# A nanobody against a PIN domain-containing protein

An aspartate in a loop of the target sits at the heart of this site, surrounded by hydrogen bonds from the starting nanobody. The target is a PIN domain-containing protein from Alphaproteobacteria. All structures and outcomes here come from computation, so a verdict reflects a predicted interface rather than a measured affinity.

Target: MRLLLDTHALLWWLNDDEKLGNHARGLIGDPENDVLVSAVSLWEITVKLRIGKLDADIGEILAVLPDQGFDRLDITDAHLVALTALPLHHRDPFDHLLMAQAVAEGAHFVSQDQNVALYGIPFVTCSDPVVS

Starting binder: QLQLVESGGGLVQAGGSLRLSCTASGFTNAMGWFRQGPGKEREFVASISRRGSFIYYADSVKGRFTISRDNAKNTLYLQMNSLKSEDTAVYYCAAPGEGGYPLRLTLPYVSYWGKGTRVTVSS

Co-folded model of the target and the binder:
Amino acid sequence: MRLLLDTHALLWWLNDDEKLGNHARGLIGDPENDVLVSAVSLWEITVKLRIGKLDADIGEILAVLPDQGFDRLDITDAHLVALTALPLHHRDPFDHLLMAQAVAEGAHFVSQDQNVALYGIPFVTCSDPVVS
Amino acid sequence: QLQLVESGGGLVQAGGSLRLSCTASGFTNAMGWFRQGPGKEREFVASISRRGSFIYYADSVKGRFTISRDNAKNTLYLQMNSLKSEDTAVYYCAAPGEGGYPLRLTLPYVSYWGKGTRVTVSS
């Protein structure tokens, strides 16, 4: 299957964060799956660094990405056309363009944002189901 | 406040081995080892991600030192083999603060330090 990581899913993978559960890790780490990392996520990281909302090292992220076996995804006209068809369920322009890219690329969107379910697109949640 | 307590330092002959431990008082994502030799600045030695998927070594220790962790015990380890006189230093356990996403735990991302354990390598 094809997977497009949202920005936090990428950061959690690269930092081995427990917020990325075993199911999502199994899919991202499976060599049979194509994992996409968008320029939109790199842009989001940079914006949030500049405004103090994120503490990350973009230089280290860029240095390690080639070793992960991920495909880099630029923004295309098809992605922008797909964006025009998305509804507005929340106010996150990074998520909107990432979801549009996932739809246009035939990919599952990997995210923990609860608003993603409202869009009716294929997605994978980052956390494992809670066992009560 | 997160507390880090190192142990396992001592005197060893060149070519020998030591294993350092660091116990954390609570949850940590990445953890790492730094060292400070006589008259030198504190330098990066190694770091390990929470699950061990990402491990980094300084070039000077690569192939000789092995970092590992046991999350059930909140404990970080450094196995030091083929020790050289240049490895003589105080070794510090290190952890990042909340809300940071360092890949390699470099000096700017360290928020918590242990008190250090001394390693002396005699010729």
């Amino acid at each position: 299957m094809r997977l497009l990581l949202d920005t936090h899913a990428l950061l959690w993978w690269l930092n081995d964060d427990e917020k990325l559960g075993n199911h999502a890790r199994g899919l991202i780490g499976d060599p049979e799956n194509d994992v996409l990392v968008s320029a939109v996520s790199l842009w989001e990281i940079t914006v949030k660094l500049r405004i103090g909302k994120l503490d990350a090292d973009i230089g280290e992220i860029l240095a390690v990405l080639p070793d992960q076996g991920f495909d880099r995804l630029d923004i295309t006209d098809a992605h922008l056309v797909a964006l025009t068809a998305l509804p507005l369920h929340h106010r996150d322009p990074f998520d909107h363009l990432l979801m549009a890219q996932a739809v246009a690329e035939g990919a599952h969107f990997v995210s923990q944002d609860q608003n993603v379910a409202l869009y009716g697109i294929p997605f994978v949640t980052c956390s494992d189901p809670v066992v009560s | 406040q997160l507390q880090l307590v190192e142990s396992g330092g001592g005197l060893v002959q060149a070519g020998g081995s030591l294993r350092l431990s660091c116990t954390a008082s609570g949850f940590t994502n990445a953890m790492g080892w730094f060292r400070q030799g006589p008259g030198k600045e504190r330098e990066f030695v190694a770091s390990i991600s929470r699950r061990g998927s990402f491990i980094y070594y300084a070039d000077s220790v690569k192939g000789r030192f092995t970092i590992s962790r046991d999350n059930a015990k909140n404990t970080l380890y450094l196995q030091m083999n083929s020790l050289k006189s240049e490895d003589t230093a105080v070794y510090y356990c290190a952890a990042p603060g909340e809300g940071g996403y360092p890949l390699r735990l470099t000096l700017p991302y360290v928020s918590y330090w242990g008190k250090g354990t001394r390693v002396t390598v005699s010729s």

Numbering is sequential along each chain, with no antibody scheme, and that aspartate is target D16. Each step mutates the incumbent, the best design so far.

## Around the D16 loop

Q: Binder R51 touches target D16, N22 and R25, while binder F54 rests on target L14 and Q68. What do R51S and F54W do?

A: The predicted effect is negative. The variant cannot be placed reliably, so contacts offer no explanation.

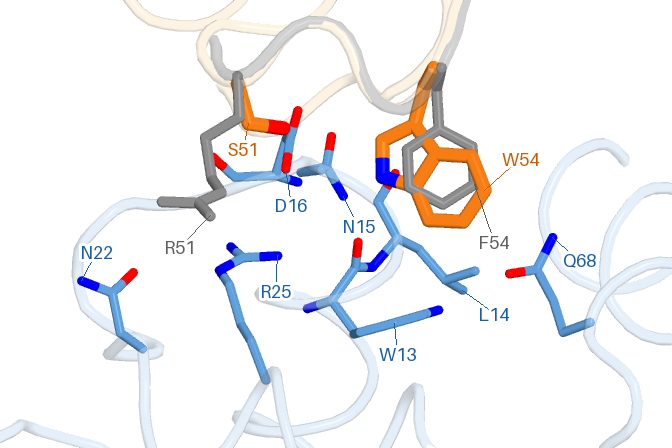
R51S and F54W, laid onto the earlier pose near target L14, D16 and R25, with old side chains gray, new ones orange and target residues blue. These views use one predicted model apiece and draw its polar contacts as dashes; only those that persist from model to model count as bonds in the text.

Q: Binder F27 lies against target E18, and binder L103 against target L14, E60, I61 and V64. How do F27D and L103F fare?

A: They score far below the incumbent, with no dependable pose. Repulsion from E18 or crowding by the larger ring is plausible, but both are guesses.

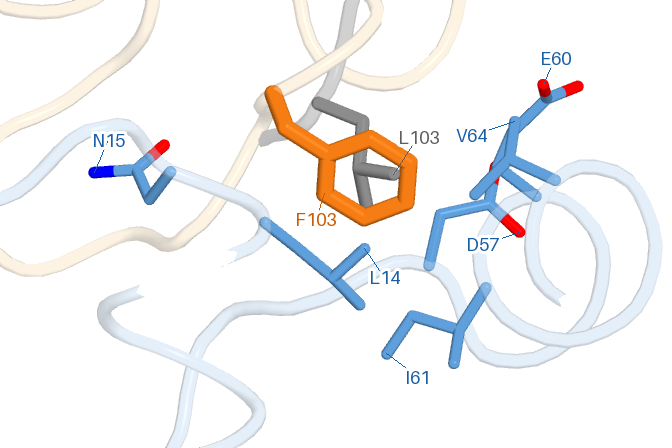
L103F beside target L14, E60, I61 and V64.

Q: What about R51K and F54T, replacing the arginine on target D16 and the ring on target L14?

A: The pair scores below the incumbent. Keeping the positive charge does not suffice in this pairing, and an uncertain pose leaves the cause open.

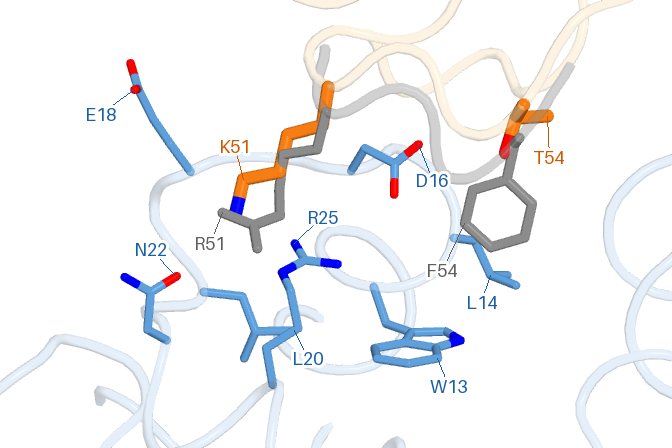
R51K and F54T near target L14, D16 and R25.

## The acidic loops and neighboring helices

Q: Binder G52 hydrogen-bonds through its backbone to target D16. Binder Y109 covers target D55 and D57 and bonds to the backbone of A56 and D57. What follows from G52A and Y109F?

A: The predicted effect is positive, and both mutations carry forward. A52 only grazes D16, while F109 lies across D55, A56 and D57. The tyrosine hydroxyl seems dispensable, though the contacts do not clearly explain the gain.

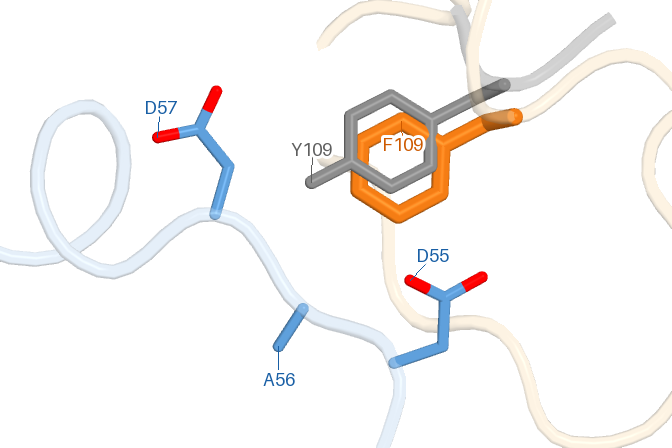
Y109F against target D55, A56 and D57.

Q: Binder S53 hydrogen-bonds to target D16, and binder L103 sits among target L14, E60, I61 and V64. How do S53R and L103I compare?

A: This variant scores far above the incumbent and replaces it. R53 forms a salt bridge with D16 and hydrogen-bonds to target Q68 and the W13 backbone, despite lying near positive R25. I103 keeps leucine's neighbors and adds a backbone hydrogen bond to target N15.

Elsewhere, binder N29 reaches target D17, and binder F54 trades target Q68 for V64. At target E60, binder Y56 gains a hydrogen bond while R104 loses its salt bridge. Arginine's reach and charge probably suit the acidic loop, but neither mutation is tested alone.

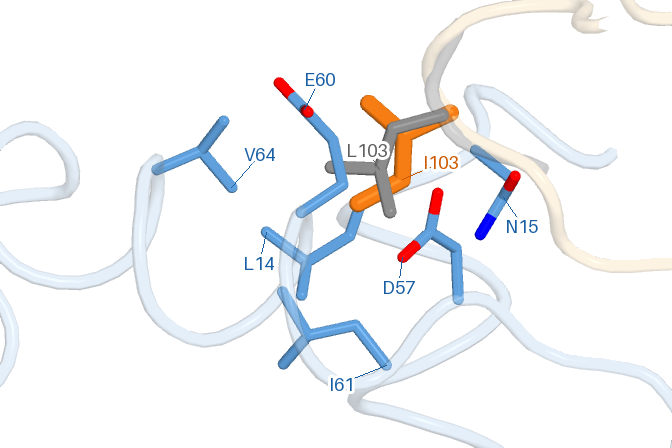
L103I among target L14, N15, E60, I61 and V64.

Q: Binder R51 contacts target D16 and R25, and binder Y56 bonds to target E60. What is the effect of R51N and Y56N?

A: The predicted effect is strongly negative. N51 keeps D16 but leaves R25, N56 has no lasting contact, and binder R50 loses its salt bridge to target E18. Shorter side chains may sacrifice more packing than relief from R25's charge repays.

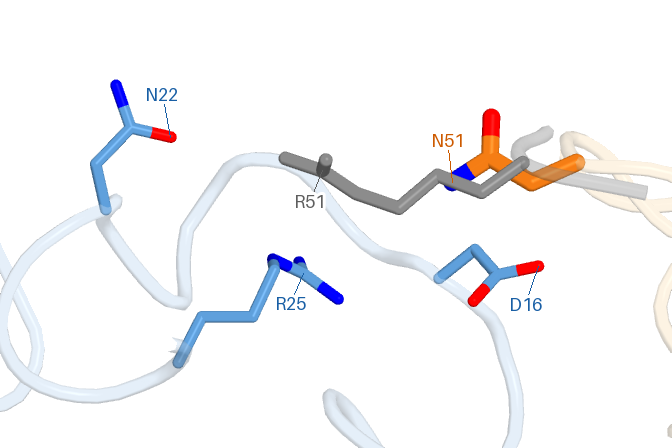
R51N near target D16, N22 and R25.

Q: Binder F54 and I103 both touch target L14 and V64, and I103 also meets N15, E60 and I61. Where do F54W and I103L land?

A: They land below the incumbent. W54 swaps packing on L14 for a hydrogen bond to its backbone. L103 gains a backbone bond to E60 but loses I61 and N15, and binder R53 loses its D16 salt bridge. Shape may matter more here than hydrophobic bulk.

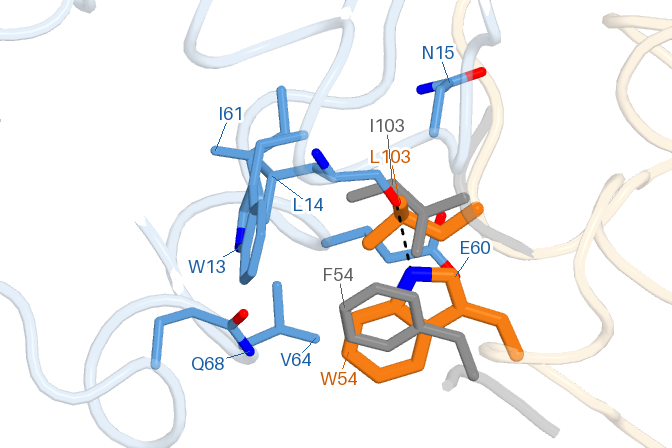
F54W and I103L beside target L14, I61 and V64.

Q: Binder R53 links target W13, D16 and Q68. Binder Y101 nestles among target L11, W12, N15, L54 and A56, hydrogen-bonding to W12. What comes of R53H and Y101F?

A: The result is far below the incumbent. H53 touches only D16, without a salt bridge. F101 keeps most of its packing but loses A56, the W12 hydrogen bond and a backbone bond to target D57. Either set of losses could be responsible.

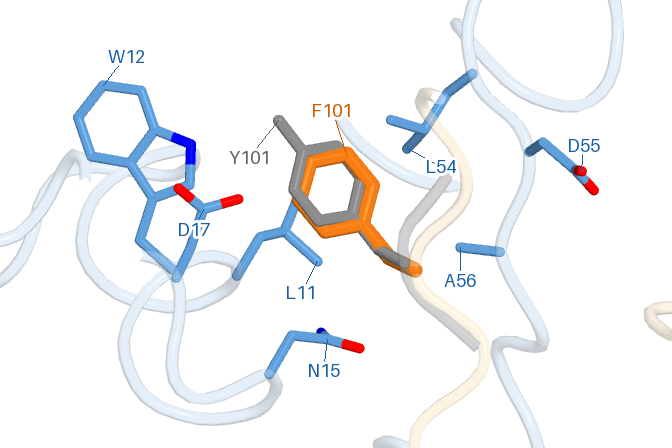
Y101F among target L11, W12, N15 and L54.

Q: Binder I103 sits against the target helices, and binder F109 spans target D55, A56 and D57. How do I103L and F109S perform?

A: Their predicted effect is strongly negative. Leucine again loses target I61 and N15, and S109 merely brushes D55. Serine probably cannot replace the ring's broad surface, although the two costs cannot be separated.

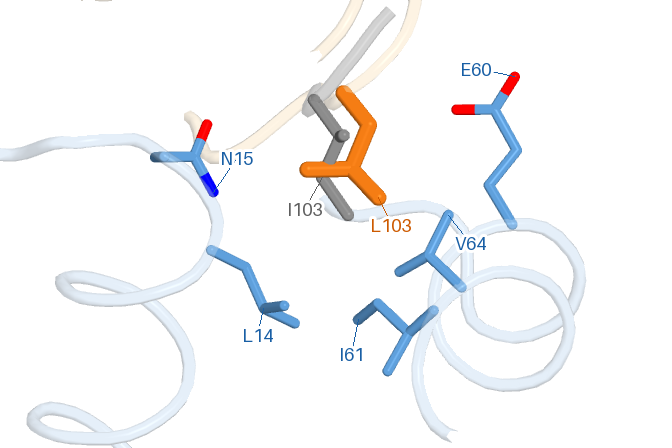
I103L near target L14, N15, E60, I61 and V64.

## The binder loop facing D16 and E18

Q: Binder R53 pairs with target D16 and reaches W13 and Q68, while binder F54 covers target L14 and V64. What happens with R53Q and F54Y?

A: The design scores far below the incumbent. Q53 makes only a backbone hydrogen bond to D16, and Y54 bonds to Q68 but leaves L14. As with histidine, losing arginine's charge and reach is a likely contributor.

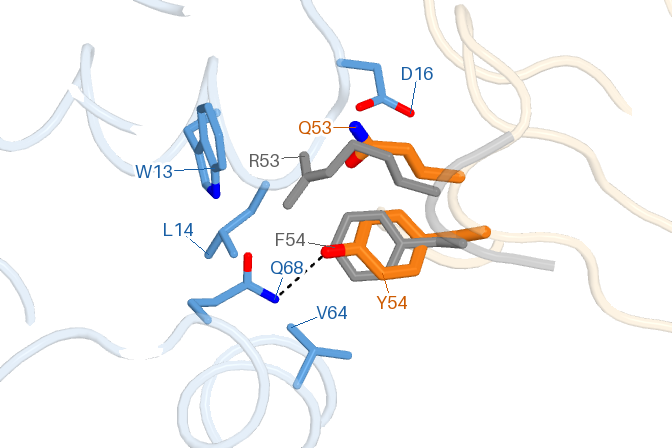
R53Q and F54Y by target W13, L14, D16, V64 and Q68.

Q: Binder R50 forms a salt bridge with target E18, and binder R51 leans on target D16 and R25. What do R50L and R51K bring?

A: A strongly negative predicted effect follows. K51 preserves arginine's contacts, but L50 touches E18 without pairing with its charge. That loss may matter, though binder F54 and Y56 also lose target V64 and E60, respectively.

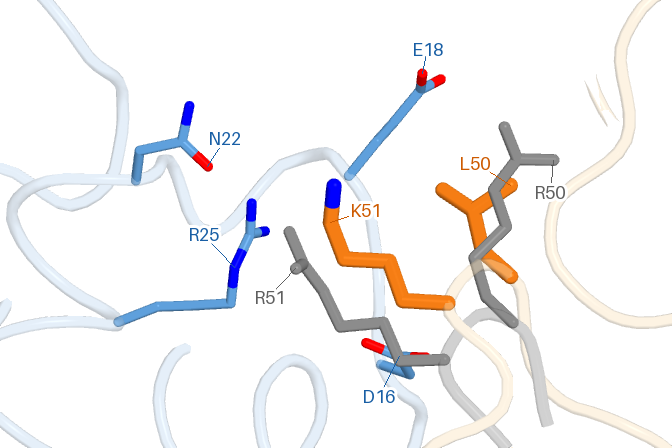
R50L and R51K near target D16, E18 and R25.

Q: With binder R51 on target D16 and R25, and binder Y56 on target E60, how do R51Q and Y56I turn out?

A: They fall far below the incumbent. Q51 keeps D16 but not R25, and I56 finds no stable partner. Binder N29, F54 and Y101 also lose some packing, suggesting a wider disturbance of the fit.

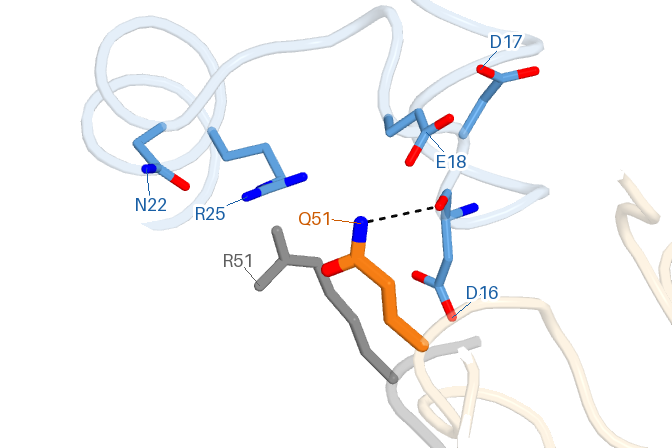
R51Q beside target D16, N22 and R25.

## Between N15, D17 and D55

Q: Binder A30 has no consistent target contact, and binder G100 only skims target D55. What do A30K and G100S do?

A: The predicted effect is positive, and both join the incumbent. K30 hydrogen-bonds to target N15 and S100 to D55, whose backbone also pairs with that of binder G99. These additions may outweigh the loss of hydrogen bonds from binder Y56 to target E60 and from binder Y101 to target W12.

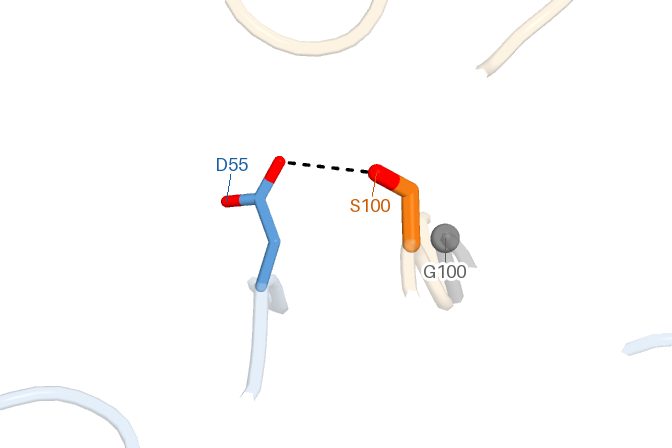
G100S next to target D55.

Q: Binder Y101 rests on target L11, N15 and L54, and binder R104 again has a salt bridge to target E60. How do Y101R and R104H fare?

A: They score far below the incumbent. R101 keeps its backbone bond to target D55 but loses L11, and H104 touches E60 without the salt bridge. Binder K30 also loses N15. The partly hydrophobic patch probably prefers a ring, and E60 a positive partner.

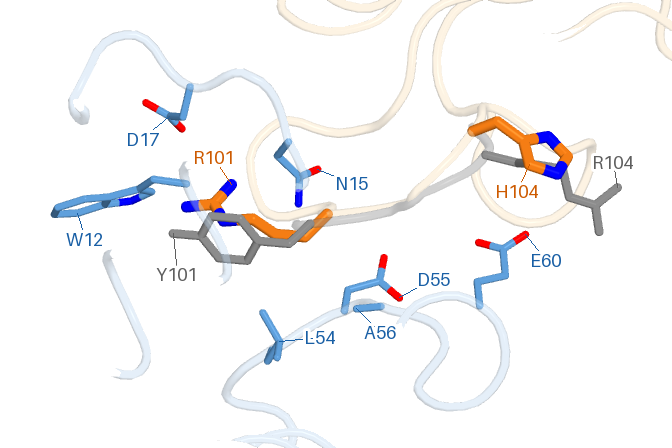
Y101R and R104H near target N15, L54, D55 and E60.

Q: Binder N29 hydrogen-bonds to target D17, and binder F54 touches target L14 and Q68. What results from N29K and F54S?

A: The predicted effect is negative. K29 gains a salt bridge with D17, but S54 holds no contact, and binder R50 loses target E18. The new charge pair apparently fails to offset those losses.

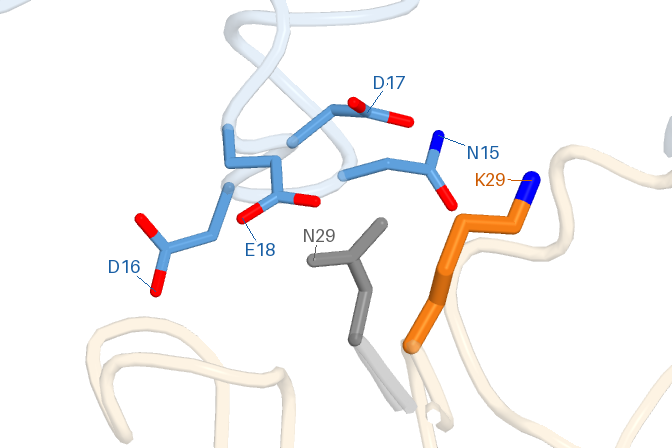
N29K beside target N15, D16, D17 and E18.

## The whole interface

The best design carries A30K, G52A, S53R, G100S, L103I and Y109F. It scores far above the start, and its interface is confidently predicted.

Final binder: QLQLVESGGGLVQAGGSLRLSCTASGFTNKMGWFRQGPGKEREFVASISRRARFIYYADSVKGRFTISRDNAKNTLYLQMNSLKSEDTAVYYCAAPGEGSYPIRLTLPFVSYWGKGTRVTVSS

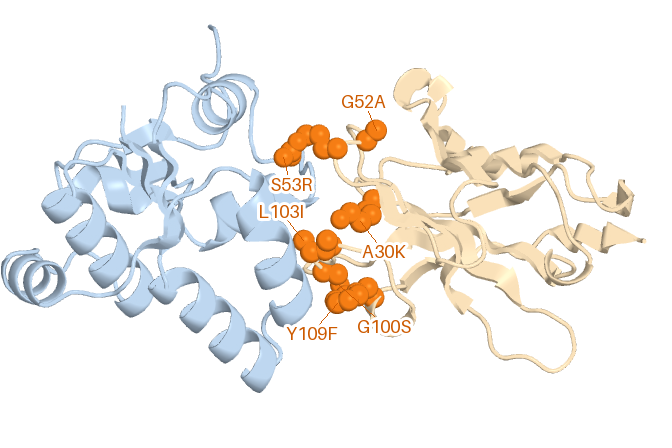
The final complex, with the target pale blue, the binder pale orange and side chains that differ from the start as orange spheres.

Because mutations come in pairs, preferences at single positions remain inferences. The predictions favor long, positive binder side chains facing the target's acids: R50 at E18, R51 and R53 at D16, and R104 at E60. They also favor hydrogen-bond donors, with binder K30 at target N15 and binder S100 at target D55.

For packing, they favor binder F54 and the branched I103 against target L14 and its helical neighbors, binder Y101 by target L11 and L54, and binder F109 over target D55 to D57. They disfavor designs that shorten the arginines, trade these rings for small polar side chains, or put larger rings at binder positions 54 and 103.